Client: Which surface of the target does this minibinder cover? The target is a SnoaL-like domain-containing protein from Nonomuraea.

Target sequence: MVQPHPWIEGYVRAWNSNDPDDIAALFTENAVYYTEPYSSPWQGRDDIVREWLGRQDKPGEATFEWHPVCVTEDVSVIQGVTTYPDKTYSNLWVIRFAPDGRCREFTEWWMRHDAK

Starting binder: SSSSSSEIKEEQIKRLLDILVEFMRHVRDLAAEAADDDDDDEDAREIRIQLQQALYLFEILYEILSKSPNFSDEQKDRILSRLYEMFREIFDDN

In silico complex, binder last:
Amino acid sequence: MVQPHPWIEGYVRAWNSNDPDDIAALFTENAVYYTEPYSSPWQGRDDIVREWLGRQDKPGEATFEWHPVCVTEDVSVIQGVTTYPDKTYSNLWVIRFAPDGRCREFTEWWMRHDAK
Amino acid sequence: SSSSSSEIKEEQIKRLLDILVEFMRHVRDLAAEAADDDDDDEDAREIRIQLQQALYLFEILYEILSKSPNFSDEQKDRILSRLYEMFREIFDDN
């Protein structure tokens, strides 16, 4: 069973570092990243790194708190809250793992707490 | 032995169900507010996005239940039937 905790720690580390190697370490070579369900995904690790860097947050700009909702052998569903200085989001992540603990498919969505 | 298959706890399924129900209630609230007003395309897009998110979470729940070795077919059917009933109650007009 792949536990989500080490992977999410790595995600938060990459979020704050924006180091391409930190980002790449999270994903399999052919991973897909959906920025919302049923969207056109970022396809492949190289595209994920490129798109992430094009949309990166400043180090420390956001804080992220989370808890597991459901953990299966290779799929984790987690809920999170991302807090910026002047806006807050609820997140839901569905993480599909490869056997080696890297993500092969990531789906997120962002639910802004009340506009304003 | 640690070779036993991972078991999904009923509590984890309940957490997924609770989240899905909250998404569907939010969708109903948005739809009810937009029903009187045909001139706001932004509301329609938000409703559609929220419905897609709820549908995706339902598919994840269905997948997890289908792969769970510790739930019988009767238990799976009861969970899914209850979920369907909850959706109907949320979207029924009164």

Consultant: Its first two helices cover a largely hydrophobic face of the target's sheet, including Val69, Cys70, Leu92, Val94 and Trp109, and reach the loop carrying Pro37 and Tyr38. All structures and binding effects here are computed, and would take experiments to confirm.

Client: With the starting design as the baseline, what does I8F/R15T/Y56I do?

Consultant: It scores far below the baseline, with no reliable pose to inspect. Originally, binder Ile8 touches target Thr72, and binder Arg15 hydrogen-bonds to the backbone of target Val69. Binder Tyr56, on helix 2, lies against the target's Pro37, Tyr38, Val94, Thr107 and Trp109. Isoleucine probably cannot cover that broad patch as a ring does, though any of the edits could contribute.

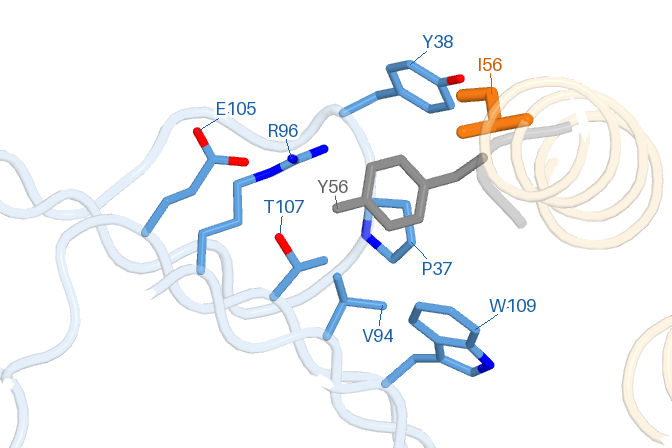
Y56I overlaid on the baseline pose, with the old side chain gray, the new one orange, and target residues including Tyr38, Thr107 and Trp109 blue. Throughout, dashed lines are the polar contacts of just the one model drawn; the text counts only contacts that most of the models share.

Client: What about I8E/I60L/E63D?

Consultant: The modelled interaction gets much weaker, and the binder's placement is uncertain. On helix 2, baseline Ile60 rests on target Val94, and Glu63 forms a salt bridge with target Arg96. Aspartate keeps the charge but may fall short of its partner, while binder Glu8 puts a charge where a hydrophobic side chain meets target Thr72.

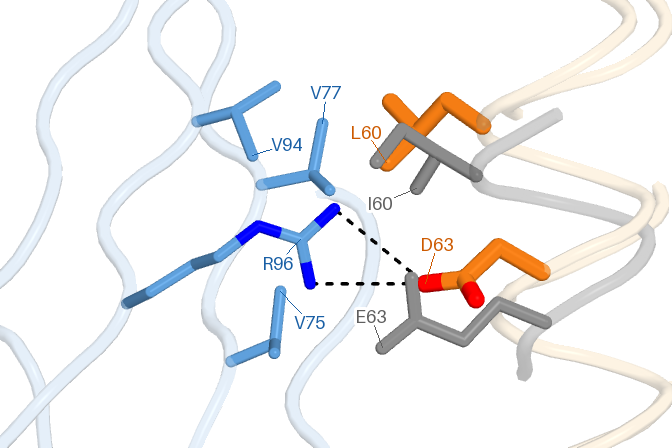
I60L/E63D with target Val75, Val77, Val94 and Arg96.

Client: And S6R/I8Y/L16M?

Consultant: This mutant is far inferior by the score. Binder Ser6, in a loop, only grazes the target, whereas Leu16 on helix 1 nestles against the target's Val69, Cys70 and Val77. A flexible methionine there, or a bulky tyrosine at binder position 8, may fit poorly, but no dependable pose shows which.

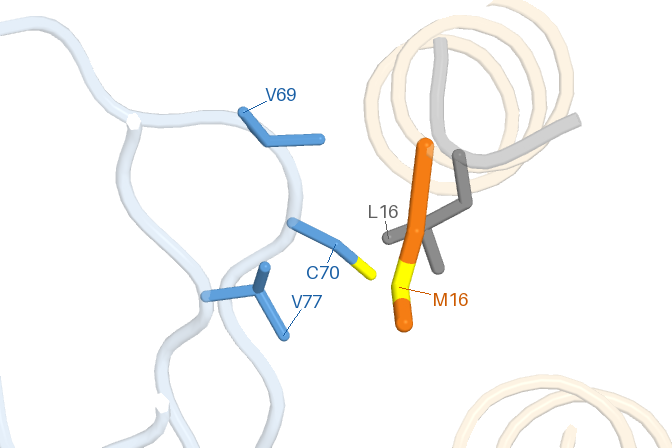
L16M overlaid on the baseline pose beside target Val69, Cys70 and Val77.

Client: How does L16I/I64R fare?

Consultant: It is predicted to impair binding severely, and its contacts are unresolved. Binder Ile64, on helix 2, sits against target Cys70 and Thr72, where arginine could bury an unpaired charge. Isoleucine at binder position 16 stays hydrophobic but branches nearer the backbone, which may alter the fit.

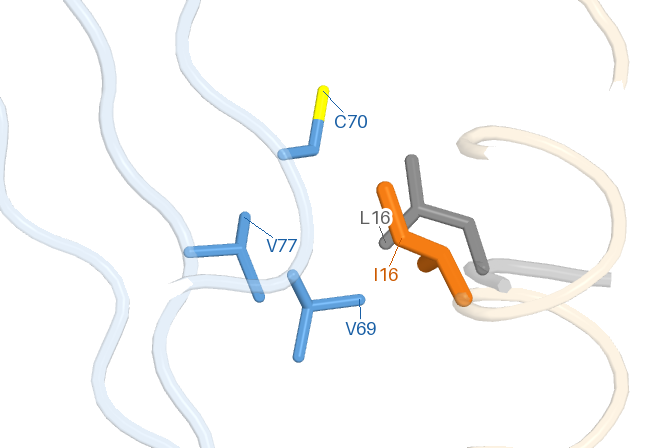
L16I with target Val69, Cys70 and Val77.

Client: What happens with L16A/Q53R/I60L?

Consultant: It scores about level with the baseline and is not kept. On helix 2, Arg53 retains the glutamine's contacts with target Pro37 and Trp109 and adds a salt bridge to target Glu36. Binder Leu60 still meets target Val94. However, the small Ala16 only brushes target Val69, and helix 1 loses other contacts, so gains and losses may cancel.

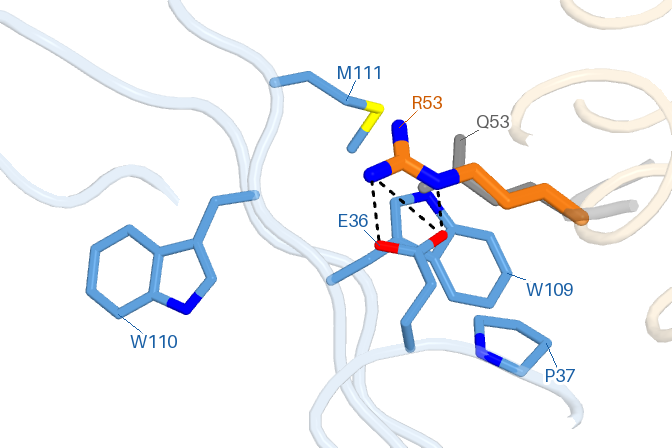
Q53R with target Glu36, Pro37 and Trp109.

Client: And Q12N/Q53R/Y56F?

Consultant: The modelled interaction gets stronger, making this the baseline. Binder Arg53 again pairs with target Glu36. Binder Phe56 keeps the tyrosine's packing, loses its hydrogen bond to target Thr107, and makes a backbone hydrogen bond with target Tyr38. On helix 1, the shorter Asn12 still touches target Cys70 but lacks the glutamine's bond to the Val71 backbone. A new salt bridge beside a preserved ring plausibly explains the gain, although no edit is isolated.

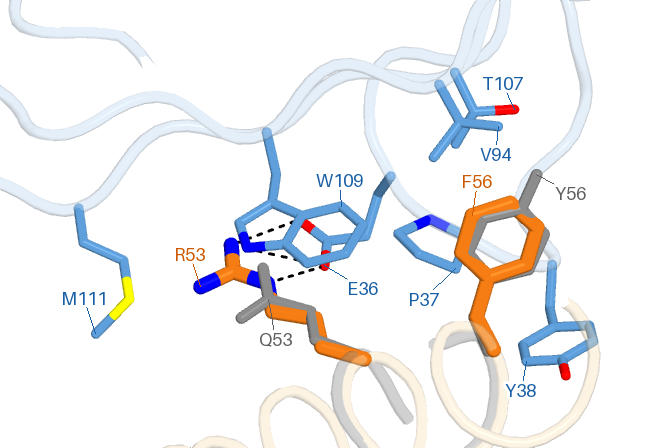
Y56F/Q53R with target Glu36, Pro37, Tyr38, Thr107 and Trp109.

Client: From there, what does F23W/L55V/E63R do?

Consultant: It scores far below the baseline and has no trustworthy pose. Binder Glu63 pairs with target Arg96, so reversing its charge probably brings repulsion. Tryptophan may also crowd the spot where binder Phe23 meets target Trp109 and Met111, and valine has less reach than binder Leu55 toward target Tyr38.

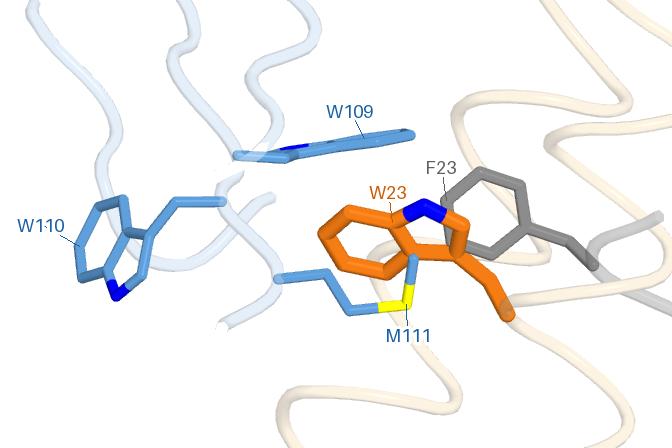
F23W with target Trp109, Trp110 and Met111.

Client: How about S5A/E33A/E59L?

Consultant: Binding is predicted to be greatly impaired, with no clear placement. Binder Ser5 and Glu33 have little or no target contact, but Glu59 on helix 2 leans on target Tyr38 and hydrogen-bonds to it. A leucine side chain cannot make that bond, so E59L is the likeliest cause.

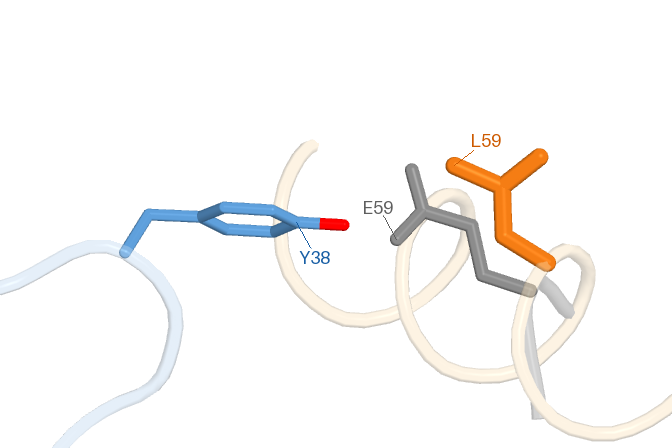
E59L overlaid on the baseline pose beside target Tyr38.

Client: And N12V/E33Y/E59I?

Consultant: By the score it is far inferior, and the new contacts cannot be read. Binder position 59 again loses its polar group for target Tyr38, which fits the same explanation. Still, both mutants also change binder Glu33, and this one replaces binder Asn12, next to target Cys70, with a branched hydrophobic residue.

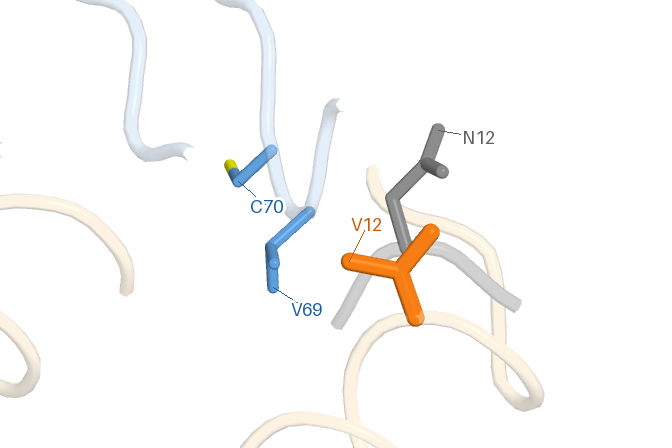
N12V with target Val69 and Cys70.

Client: What comes of K14R/Q75E?

Consultant: The modelled interaction is essentially unchanged, and the baseline stays. These positions, on binder helices 1 and 3, make no lasting contact with the target before or after, which probably explains it.

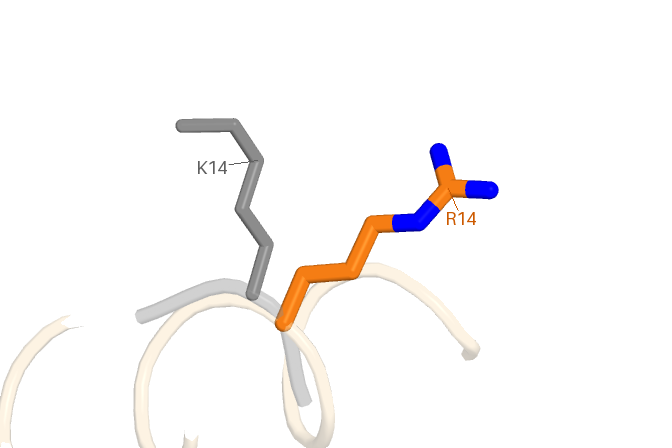
K14R, with no target residue near enough to draw.

Client: What about I64V/F71I?

Consultant: It scores above the baseline, and both edits carry forward. Binder Val64, one carbon smaller, keeps the isoleucine's contacts with target Cys70 and Thr72. Binder position 71 lies in a loop with no steady target contact either way, and binder Leu55 slips off target Tyr38. The contacts do not explain this gain.

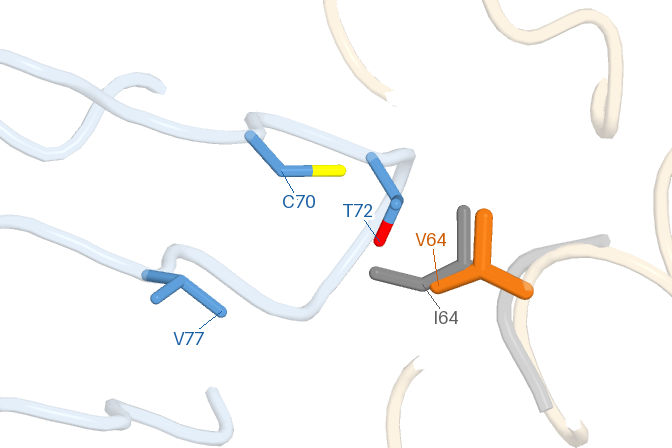
I64V with target Cys70, Thr72 and Val77.

Client: How does L16V/F56I compare?

Consultant: The modelled interaction gets far weaker, leaving no credible pose. Valine shortens binder Leu16, which here touches target Val69 and Cys70. Isoleucine removes the binder's Phe56 ring from between the target's Tyr38 loop and its sheet. As with Y56I, this suggests that hydrophobicity without a broad, flat shape is insufficient there.

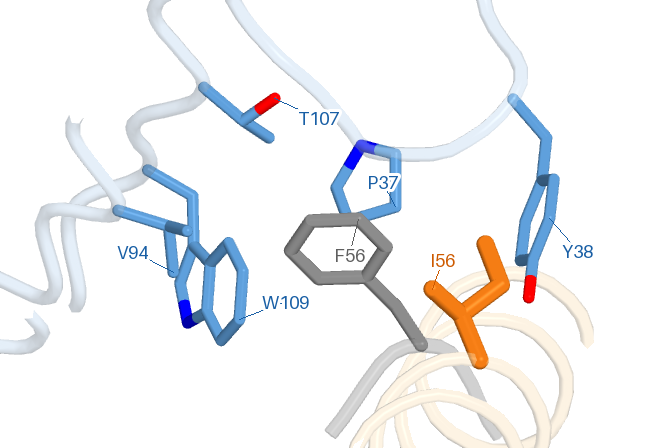
F56I overlaid on the baseline pose among target Pro37, Tyr38, Val94, Thr107 and Trp109.

Client: And H26Y/R53M/F56V?

Consultant: That mutant scores far below the baseline, and its placement is unreliable. Binder His26 has no steady partner on the target. Methionine cannot reproduce the salt bridge from binder Arg53 to target Glu36, and valine covers much less surface than binder Phe56. Either loss could be responsible.

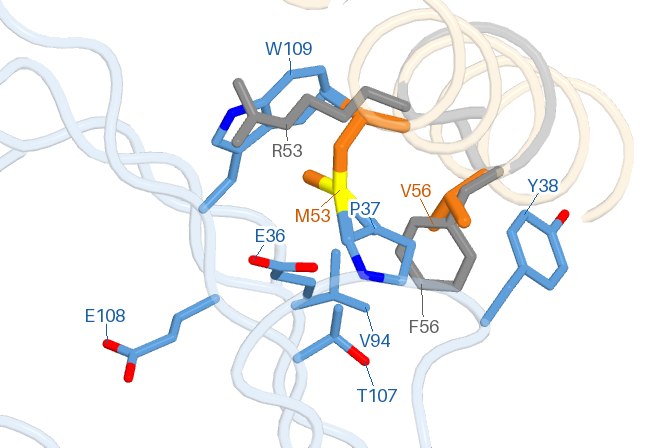
F56V/R53M with target Glu36, Pro37, Tyr38 and Trp109.

Client: What does I19Q/Q50N/Q52N do?

Consultant: It is predicted to improve binding and becomes the baseline. On helix 1, Ile19 lies against target Val69 and Gln79, whereas Gln19 hydrogen-bonds to target Gln79 and Ser90 and touches Met111. An amide can both donate and accept hydrogen bonds, which seems to suit this polar spot in the sheet. Like the glutamines they replace, binder Asn50 grazes target Met111 and binder Asn52 rests on target Tyr38.

The pose also shifts. Binder Glu7 gains a backbone-to-backbone hydrogen bond with target Val71, and binder Ser6 and Ile8 settle against target Thr72 and Cys70, respectively. Some contacts go, including that of binder Phe23 with target Trp109. The gain may therefore reflect the whole rearrangement.

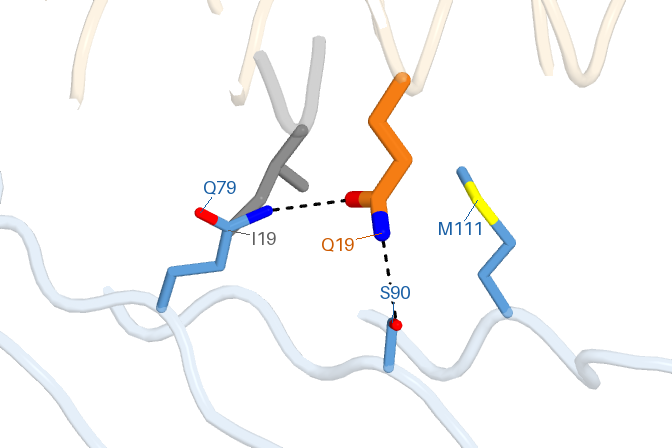
I19Q, with the old binder overlaid on the new pose, beside target Gln79, Ser90 and Met111.

Client: And Q19V/L55M/V64P?

Consultant: It is far inferior by the score, with no settled pose. Valine cannot make the bonds from binder Gln19 to target Gln79 and Ser90, and proline may distort helix 2 where it meets target Cys70 and Thr72. The effect of replacing binder Leu55, which is back against target Tyr38 in this baseline, cannot be separated out.

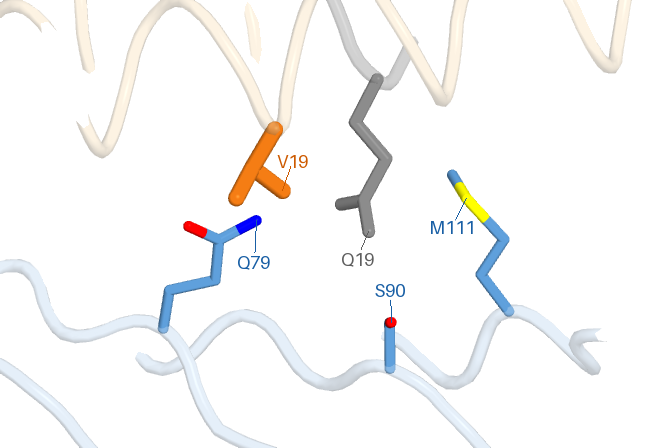
Q19V overlaid on the baseline pose beside target Gln79, Ser90 and Met111.

Client: What about N12R/R53K/F56G?

Consultant: It is predicted to impair binding sharply, and its contacts are uncertain. Glycine removes the binder's Phe56 ring and tends to destabilize helices. Lysine keeps the charge of binder Arg53 but may not engage both target Glu36 and the Trp110 backbone, as arginine now does. Binder Asn12 fits against target His67 and Val69 and bonds to the Pro68 backbone, where arginine may be too long.

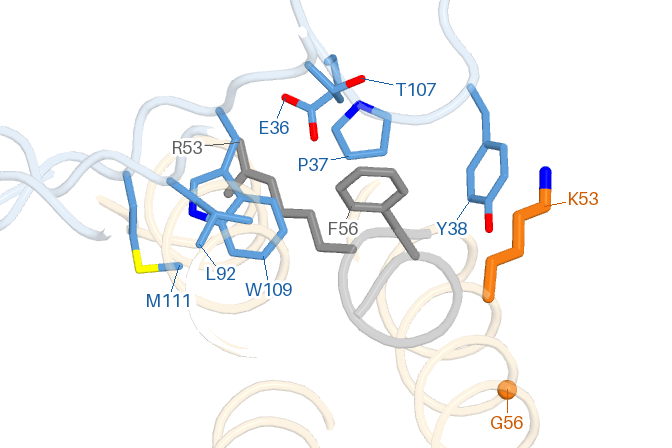
R53K/F56G overlaid on the baseline pose with target Glu36, Pro37, Tyr38 and Trp109.

Client: Which design is best overall?

Consultant: The one carrying Q12N/I19Q/Q50N/Q52N/Q53R/Y56F/I64V/F71I. It scores far above the start, and its interface is predicted with confidence.

Final binder: SSSSSSEIKEENIKRLLDQLVEFMRHVRDLAAEAADDDDDDEDAREIRINLNRALFLFEILYEVLSKSPNISDEQKDRILSRLYEMFREIFDDN

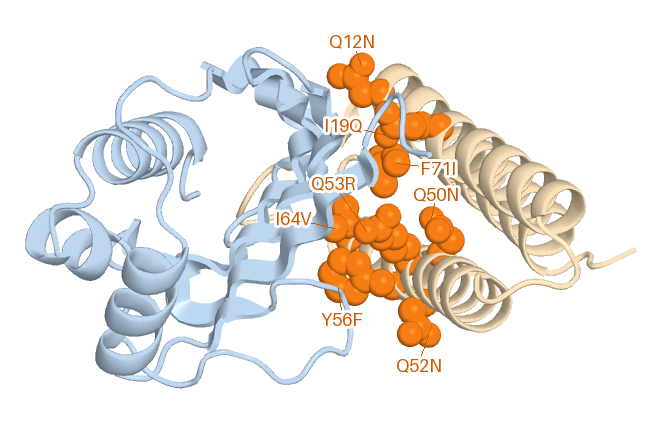
The whole final complex, with the target pale blue, the binder pale orange, and side chains that differ from the start as orange spheres.

Client: So what does this target want from a binder?

Consultant: On helix 2, the predictions favor an aromatic ring at position 56 against target Pro37, Tyr38, Val94 and Thr107. Around it they favor matched polar partners: Arg53 for target Glu36, Glu59 for target Tyr38, and Glu63 for target Arg96. Aliphatic side chains suit position 60, over target Val94, and position 64, by target Cys70 and Thr72.

On helix 1, they favor a small amide at 12, leucine at 16, and glutamine at 19 for target Gln79 and Ser90. The short binder strand before it, with Ile8 retained, pairs with the backbone of target Val69 and Val71.

They argue against removing the binder's ring at 56, making 59 hydrophobic, shortening or reversing the acid at 63, and putting arginine or proline at 64. Because every mutant combines edits, each of these preferences remains an inference.